Fitting a nanobody to tail completion protein gp17

The surface covered by this nanobody, on tail completion protein gp17 from Enterobacteriaceae, consisted of a helix near the N-terminus, the glycine-rich loop after it, some neighboring strand and part of a second helix.

Target sequence: MTEADIYLPLSGLAGGQVYPYVAPLSPDGNVSISPPWLVFSLPQENSADVFCGAAESMTTIQIDVYALTVDDARELRRLAIDALTTLGITEIRKYQDYEPDSRLYRSTFEASITW

Starting nanobody: QVQLQESGGGLVQPGGSLRLSCAASGRSISNFAASWFRQAPGKEREFVATASPNGDIKFYADSVQGRFTVSRDNAKNTVYLQMNSLKPEDTAVYYCAIVEALSVFSSTEYWGQGTQVTVSS

Predicted complex (target, then binder):
Amino acid sequence: MTEADIYLPLSGLAGGQVYPYVAPLSPDGNVSISPPWLVFSLPQENSADVFCGAAESMTTIQIDVYALTVDDARELRRLAIDALTTLGITEIRKYQDYEPDSRLYRSTFEASITW
Amino acid sequence: QVQLQESGGGLVQPGGSLRLSCAASGRSISNFAASWFRQAPGKEREFVATASPNGDIKFYADSVQGRFTVSRDNAKNTVYLQMNSLKPEDTAVYYCAIVEALSVFSSTEYWGQGTQVTVSS
Repeated sequence: MTEADIYLPLSGLAGGQVYPYVAPLSPDGNVSISPPWLVFSLPQENSADVFCGAAESMTTIQIDVYALTVDDARELRRLAIDALTTLGITEIRKYQDYEPDSRLYRSTFEASITW
Repeated sequence: QVQLQESGGGLVQPGGSLRLSCAASGRSISNFAASWFRQAPGKEREFVATASPNGDIKFYADSVQGRFTVSRDNAKNTVYLQMNSLKPEDTAVYYCAIVEALSVFSSTEYWGQGTQVTVSS
């Protein structure tokens, strides 16, 4: 399970503004693109050790959607969940907040993929 | 409408190199993710490489990592795949694909017709 496996299904969302870990930044450290955009990350990977040598790996994925309205942020999050369905995502946890400095809504989900 | 045409395939010896081109027409593809896939006889199509719209983010299949490089030339509306250290296992039809975002909520895919790469002694 790599970043490519997450990127490809998402690559058409948000007008193509889909990035691993961090959105594009200008030299002053501010995001250099206009909303909406998606950021994805693989913050955690665990492997289960078993006596017979058969192991499963579990990767946690996180998707953050940034948009000017909460409705757009939620809809893009829904579409991102749908796009990742073929990876067998489970344990979906959703979060919603607002970033005052950028004046953007953020819709987030985390999920697990066993591979 | 976007039309994609691959070129640069051919017969090459193991250890050799080829550069594939995917020329786009109809409209600029500089804002769209571009990918290479391949399909060997009797196998399913598999991912090879992808480049983000501005080309600063690139992903590769494990089987080609370190040997292949994806790049793009927006002035020529063209995407490239540089293939080095070629192996017989790389023998396949190589396809270029573009994901066009129609809106922030929807997209469509465009595919080329493919170019044959044959690596044999």

Numbering runs sequentially along each chain, with no antibody scheme. At the start, the nanobody's A33 (CDR1), F47 (framework), T50 and F59 (CDR2) lay against the target's first helix, around Y7 and L8, while CDR3 covered the loop and second helix. The structures and binding effects described here, however plausible, were all computed and none was measured.

Every substitution below was in the nanobody, and every contact partner belongs to the target. Each mutant was built on the incumbent, the best design up to that point, and compared with it.

1. F59V/V104G/F105Y changed three interface residues. In CDR2, F59 had rested on the target's E3, A4, Y7 and P20. In CDR3, V104 had contacted A14 and P36, with a backbone-to-backbone hydrogen bond to A14, and F105 had lain against D72, E75, L76 and L79. The mutant behaved as a severely compromised binder in the prediction, with no reliable placement on the target. Lost nonpolar surface at 59 and 104, or the new hydroxyl at 105, could each have contributed.

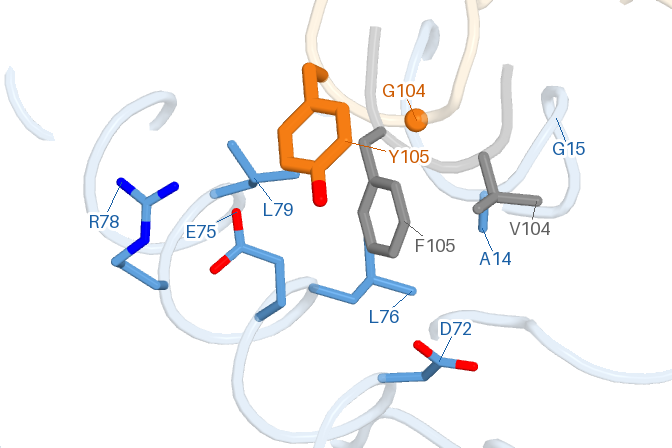
F105Y and V104G near target A14, G15, D72, E75, L76 and L79, with old side chains gray, new ones orange and target residues blue. In every panel, a dashed line is a polar contact in that particular model; the text follows the consensus of the predictions, so the two can differ.

2. V99N replaced a CDR3 valine that only grazed the target's S11 and G12. On the target, the prediction was a probable impairment. The asparagine did form a hydrogen bond to S11, but an amide must give up water to enter an interface, and this bond may not have repaid that cost.

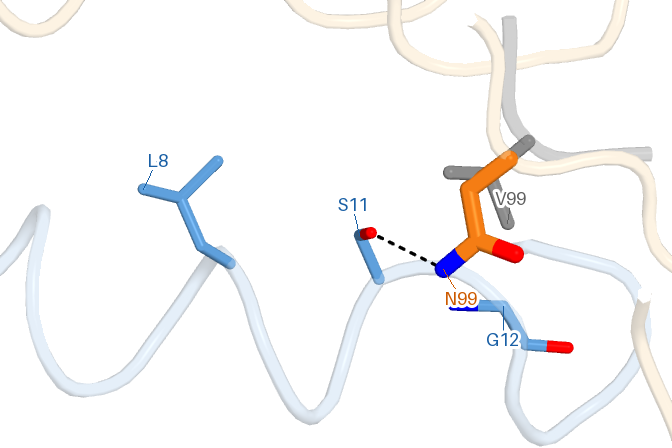
V99N beside target L8, S11 and G12.

3. S52N/F59V/S106G altered F59, on the target's first helix and P20, and two serines that brushed Y7 and G12, respectively. Computationally, this mutant bound very unfavorably compared with the incumbent, and its position was uncertain. F59V had now appeared in two large losses, casting suspicion on removal of the ring, though other substitutions accompanied it both times.

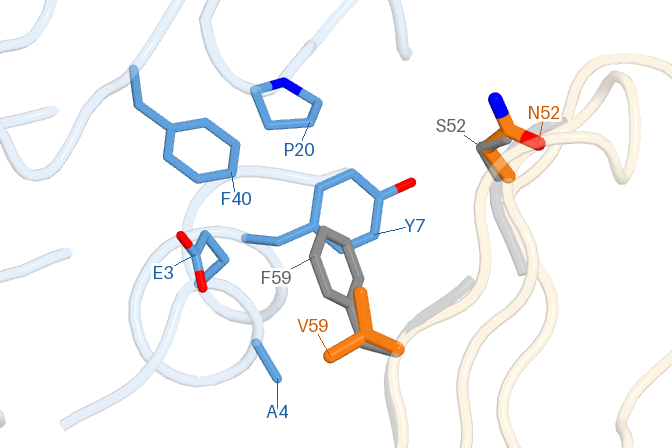
F59V and S52N, laid onto the earlier design's pose, with target E3, A4, Y7, P20 and F40.

4. T50S/I57L/S107Y involved T50, which sat on the target's Y7 and L8, I57 on Y19 and P20, and S107 on G12. The predicted result was a loss relative to the incumbent. L57 kept the same partners and Y107 added L13, but S50 retained only a faint touch on Y7 and L8. Losing threonine's methyl group may have loosened that packing, although it was not tested alone.

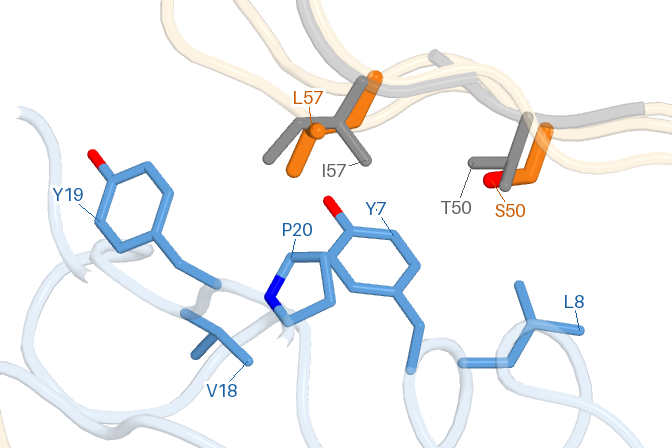
I57L and T50S with target Y7, L8, V18, Y19 and P20.

5. P53G/F59D/S107I changed a CDR2 proline lightly touching the target's Y7 and G16, along with F59 on the first helix and S107 on G12. The modelled mutant behaved as a badly compromised binder and had no dependable pose. Aspartate at 59 would put a negative charge on a largely nonpolar patch beside the acidic E3, one plausible cause among the three changes.

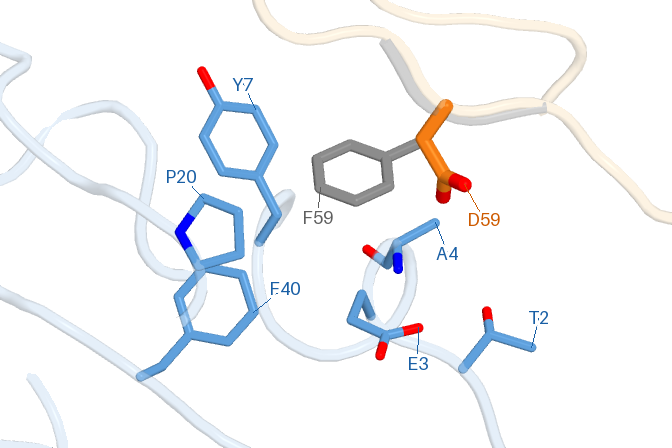
F59D, laid onto the earlier design's pose, among target T2, E3, A4, Y7, P20 and F40.

6. P53G/S103E/S107T combined the same proline substitution with changes at S103, which skimmed the target's G12 and G15, and S107, which sat on G12. The forecast was a probable impairment, and a large one, with no convincing complex. Glycine may have made CDR2 too flexible, or the larger CDR3 side chains may have crowded the target loop.

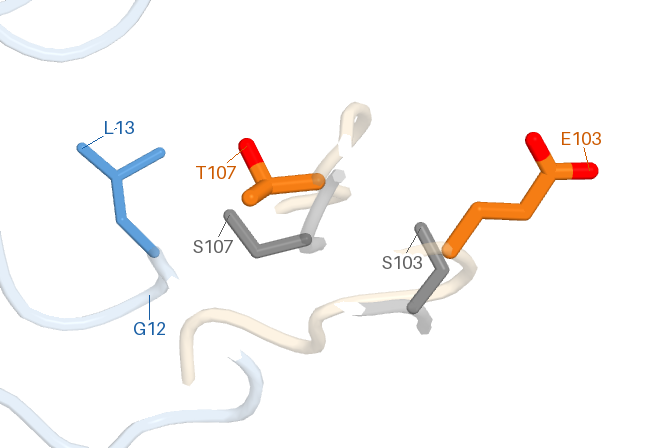
S107T and S103E next to target G12 and L13.

7. S107A removed just the hydroxyl from the serine resting on the target's G12. The mutant was computed to bind far less favorably than the incumbent. Alanine still contacted G12, so the contacts did not explain the drop. The hydroxyl may have helped hold CDR3 in shape.

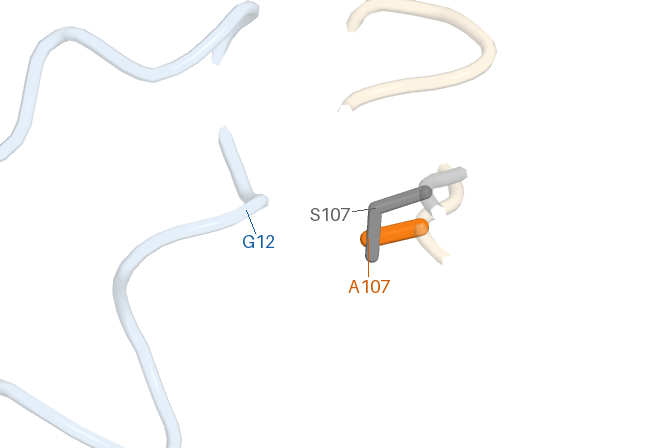
S107A opposite target G12.

8. F105A removed the ring that lay along D72, E75, L76 and L79 of the target's second helix. The result was a large predicted loss, and the nanobody could no longer be placed with confidence. This lone substitution suggested that F105 was an anchor. A phenyl ring can cover leucines and the carbon stems of acidic side chains, which alanine is too short to do.

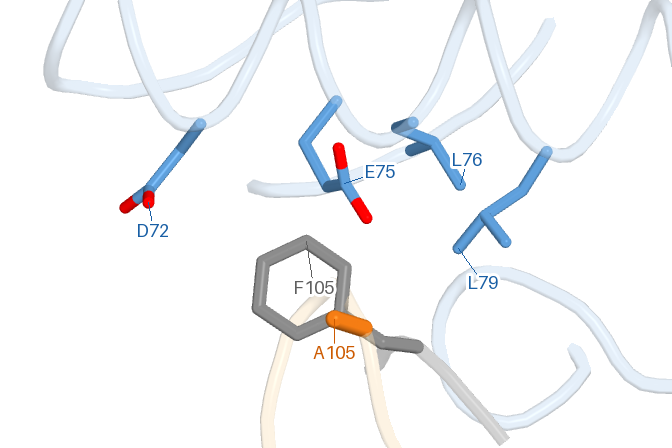
F105A facing target D72, E75, L76 and L79.

9. N54S/I57V/A101P changed N54, which had no lasting target contact, I57 on Y19 and P20, and A101 on G15. In the model the mutant behaved as an improved binder, and it became the incumbent with all three substitutions. S54 remained free of steady contacts, V57 kept P20 but not Y19, and P101 stayed on G15. Proline may have stiffened CDR3 in a useful shape, but its share of the gain was unknown.

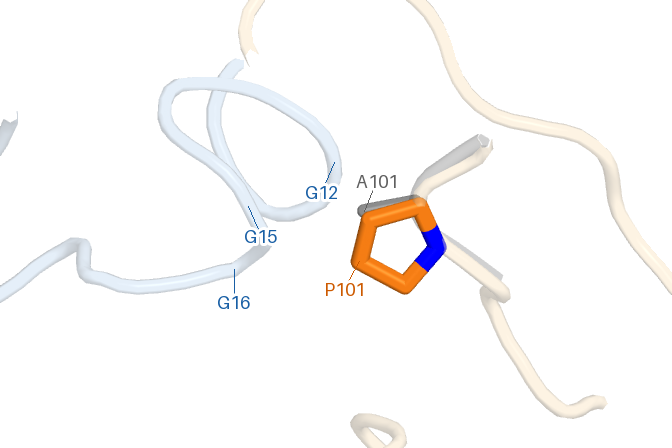
A101P alongside target G12, G15 and G16.

10. A51M/F59L/S103Q altered A51, in slight contact with the target's Y7, S103 near G12 and G15, and F59, whose partners now included F40 as well as E3, A4, Y7 and P20. The prediction was a probable and severe impairment, without a trustworthy pose. Leucine kept position 59 nonpolar but may have been a poor stand-in for a flat ring. The longer side chains at 51 and 103 were also suspects.

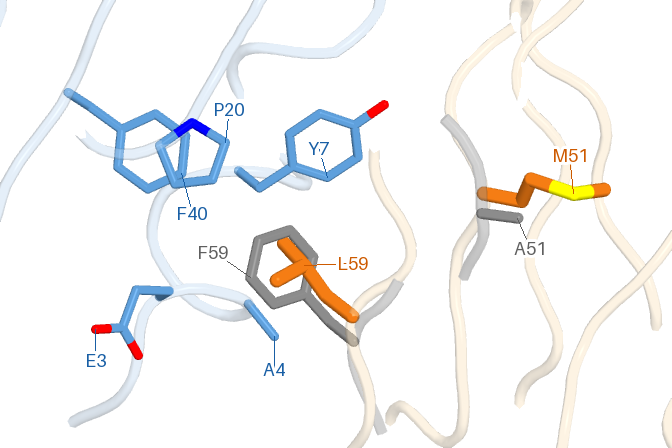
F59L and A51M with target E3, A4, Y7, P20 and F40.

11. S52A/P101R/S107D replaced S52, which brushed the target's Y7, P101 on G15 and S107 on G12. Computationally, the mutant bound much less favorably than the incumbent and found no settled position. It brought two charges to a target loop with no charged side chains to pair with them, a possible reason for the loss.

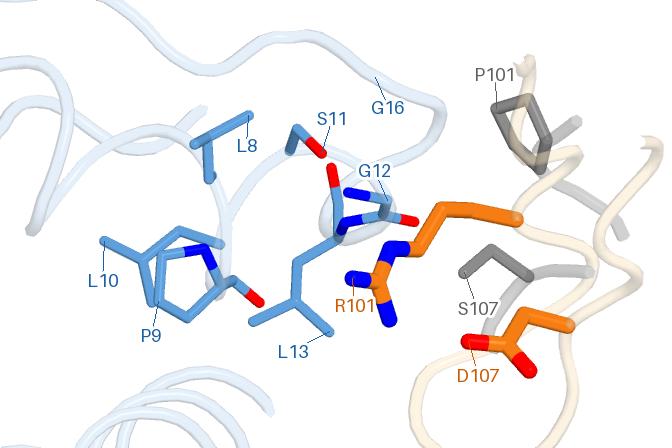
P101R and S107D, laid onto the earlier design's pose, by target L8 through L13 and G16.

12. S52N, this time alone, lengthened the CDR2 residue that lightly touched the target's Y7. The predicted result was a gain, making this the new incumbent. N52 grazed Y19 as well as Y7, so its extra reach may have improved the fit between the tyrosines. The loss in mutant 3 therefore probably came from its other substitutions.

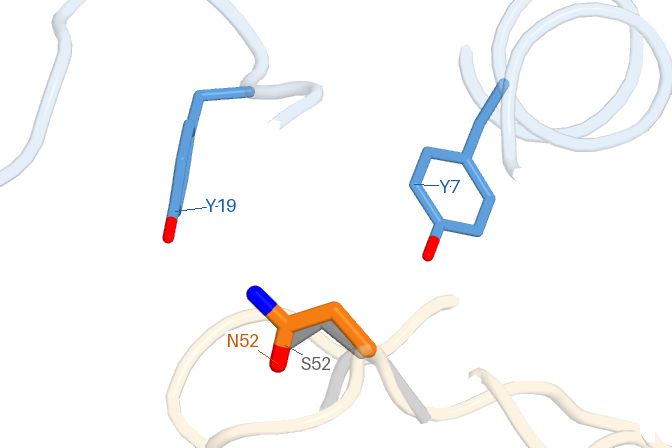
S52N near target Y7 and Y19.

13. K58T exchanged a CDR2 lysine that had no persistent contact with the target. The modelled mutant behaved as a binder equivalent to the incumbent and was not kept. T58 made no steady contact either. Its neighbor F59 lost touch with the target's F40, apparently at little cost.

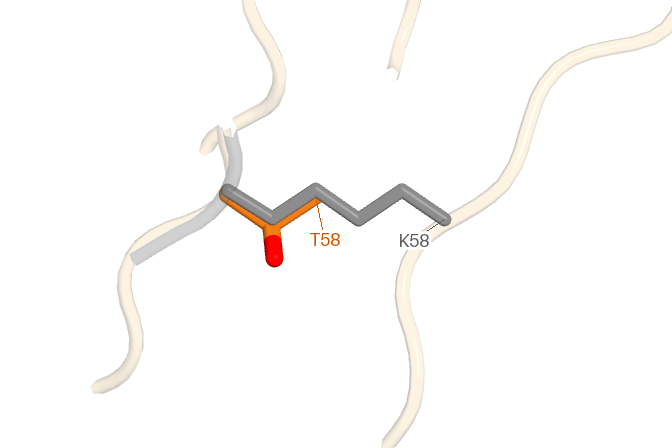
K58T, with no target residue close enough to be drawn.

14. F59V by itself shrank the residue covering the target's E3, A4, Y7, P20 and F40. The forecast was a probable impairment of large size, with no reliable binding position. Here the cause was isolated: valine was presumably too small to span the helix and the adjacent strand residues. This substitution may have been enough to account for mutants 1 and 3.

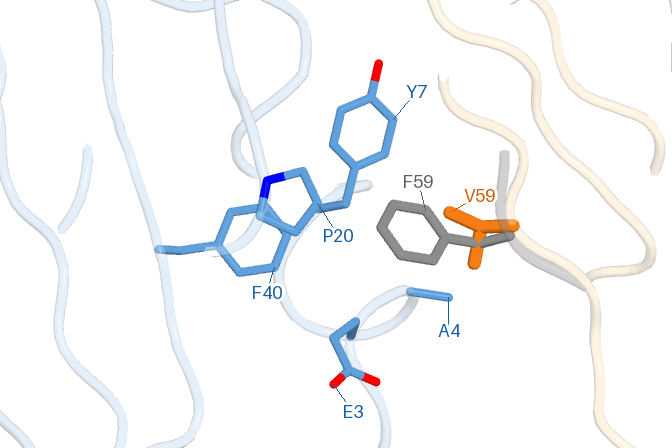
F59V, laid onto the earlier design's pose, facing target E3, A4, Y7, P20 and F40.

15. T108E put a negative charge at a CDR3 position lacking any steady target contact. The mutant was computed to bind comparably to the incumbent, which stayed in place. E108 likewise found no regular partner, and its charge probably remained in water.

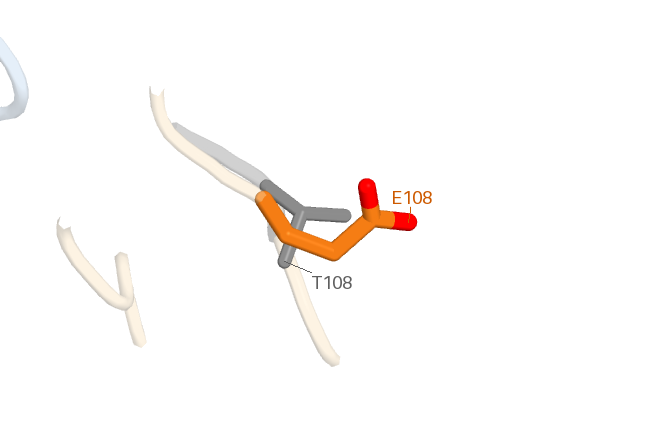
T108E, with no target residue within drawing range.

16. A33P/K58T/S107A changed A33, by now only skimming the target's Y7 and S11, the non-contacting K58, and S107 on G12. The result was a predicted loss relative to the incumbent. P33 settled against S11, T58 made no steady contact and A107 stayed on G12. Since K58T alone had been neutral and S107A alone very costly, the alanine was the likeliest cause.

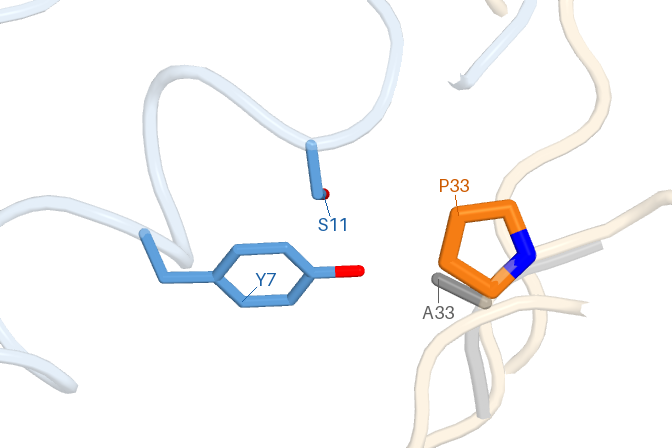
A33P beside target Y7 and S11.

17. V99S/P101K/S107M altered three CDR3 residues: V99, lightly touching the target's S11 and G12, P101 on G15 and S107 on G12. The mutant behaved as a heavily compromised binder in the prediction, and its pose was unresolved. Lysine, like arginine earlier, may have been ill suited to the uncharged loop, but changes at 99 and 107 had each lowered predicted binding on their own.

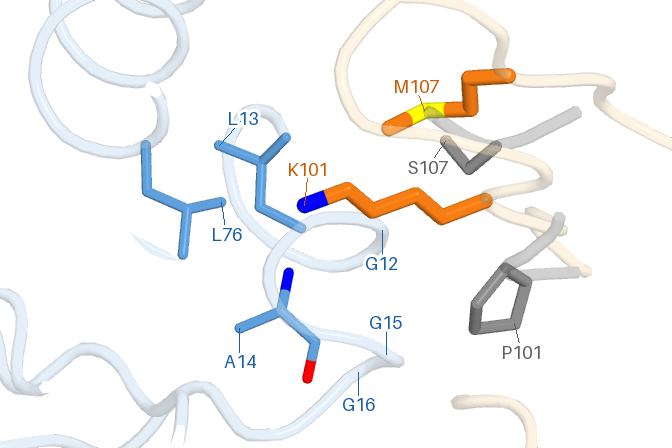
P101K and S107M, laid onto the earlier design's pose, with target G12 through G16 and L76.

18. N52S/V104T/F105L reverted N52, near the target's Y7 and Y19, and changed V104 on A14 and P36 and F105 on the second helix. The prediction was a probable impairment, again large and with no credible complex. Besides undoing an earlier gain, the mutant put a hydroxyl on a nonpolar contact and removed the ring at 105. Any of these may have contributed.

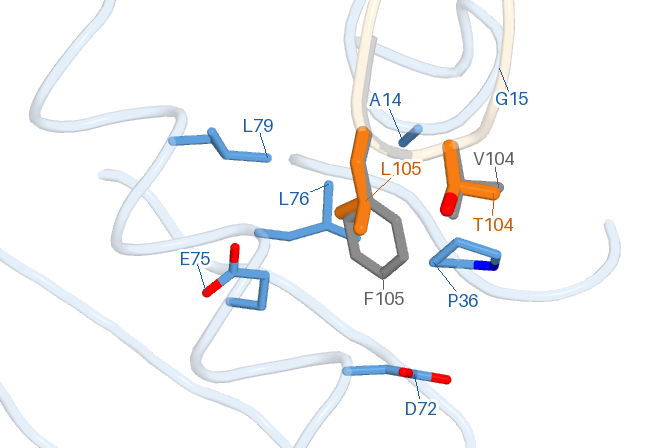
V104T and F105L with target A14, G15, P36, D72, E75, L76 and L79.

19. A33P/A51I/P101I replaced A33, grazing the target's Y7 and S11, A51, grazing Y7, and P101 on G15. Computationally, the mutant bound favorably compared with the incumbent and took its place. P33 rested on S11, I51 still only brushed Y7, and I101 covered G12 as well as G15. Glycines leave the backbone exposed, so a larger nonpolar side chain may have fitted well there, though no substitution could be credited alone. Proline's rigidity at 101 was evidently dispensable in this combination.

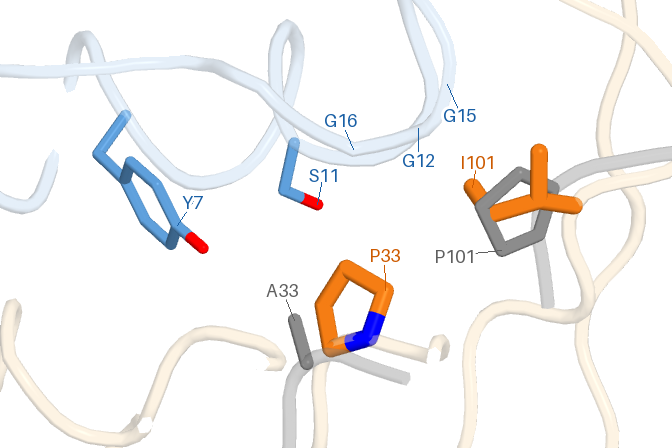
P101I and A33P against target Y7, S11, G12, G15 and G16.

Mutant 19 was the best design overall, carrying A33P/A51I/S52N/N54S/I57V/A101I relative to the start. It was predicted to bind far better than the starting nanobody, with a confidently modelled interface.

Final nanobody: QVQLQESGGGLVQPGGSLRLSCAASGRSISNFPASWFRQAPGKEREFVATINPSGDVKFYADSVQGRFTVSRDNAKNTVYLQMNSLKPEDTAVYYCAIVEILSVFSSTEYWGQGTQVTVSS

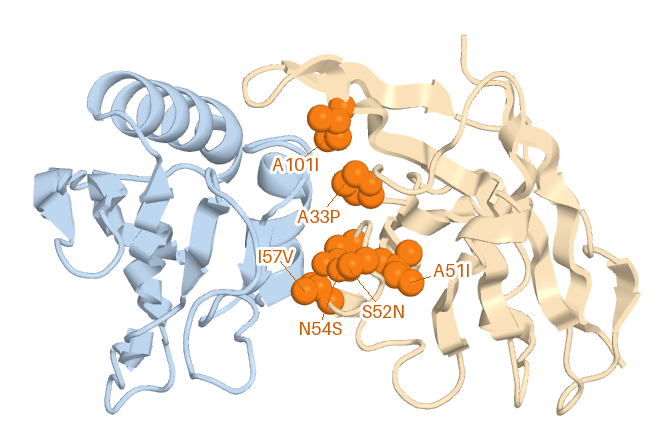
The final complex, with the target pale blue, the nanobody pale orange and side chains that differ from the start as orange spheres.

For this target, the predictions favored keeping two phenylalanines in the binder: F59 across the target's E3, A4, Y7, P20 and F40, and F105 along D72, E75, L76 and L79. Shrinking either one alone caused a large predicted loss, and no mutant with another residue at either position held up. The binder's F47 and T50 added packing on the target's first helix, while V57 covered Y19 and P20.

Along the target's glycine-rich loop, the predictions favored uncharged, close-fitting binder residues: valine at 99, a nonpolar residue such as isoleucine at 101, and serine at 107, where even alanine was costly. Valine at 104, with its backbone hydrogen bond to the target's A14, was also retained, though it was never changed alone. Asparagine at 52 gave the only isolated gain, and proline at 33 and isoleucine at 51 helped or were tolerated in combination.

The predictions argued against trimming the aromatic rings, replacing S107 or trading V99 for asparagine to gain a hydrogen bond. More tentatively, they also disfavored charges facing the loop. Binder positions 58 and 108, which made no steady contact, each accepted a change of charge with little predicted effect.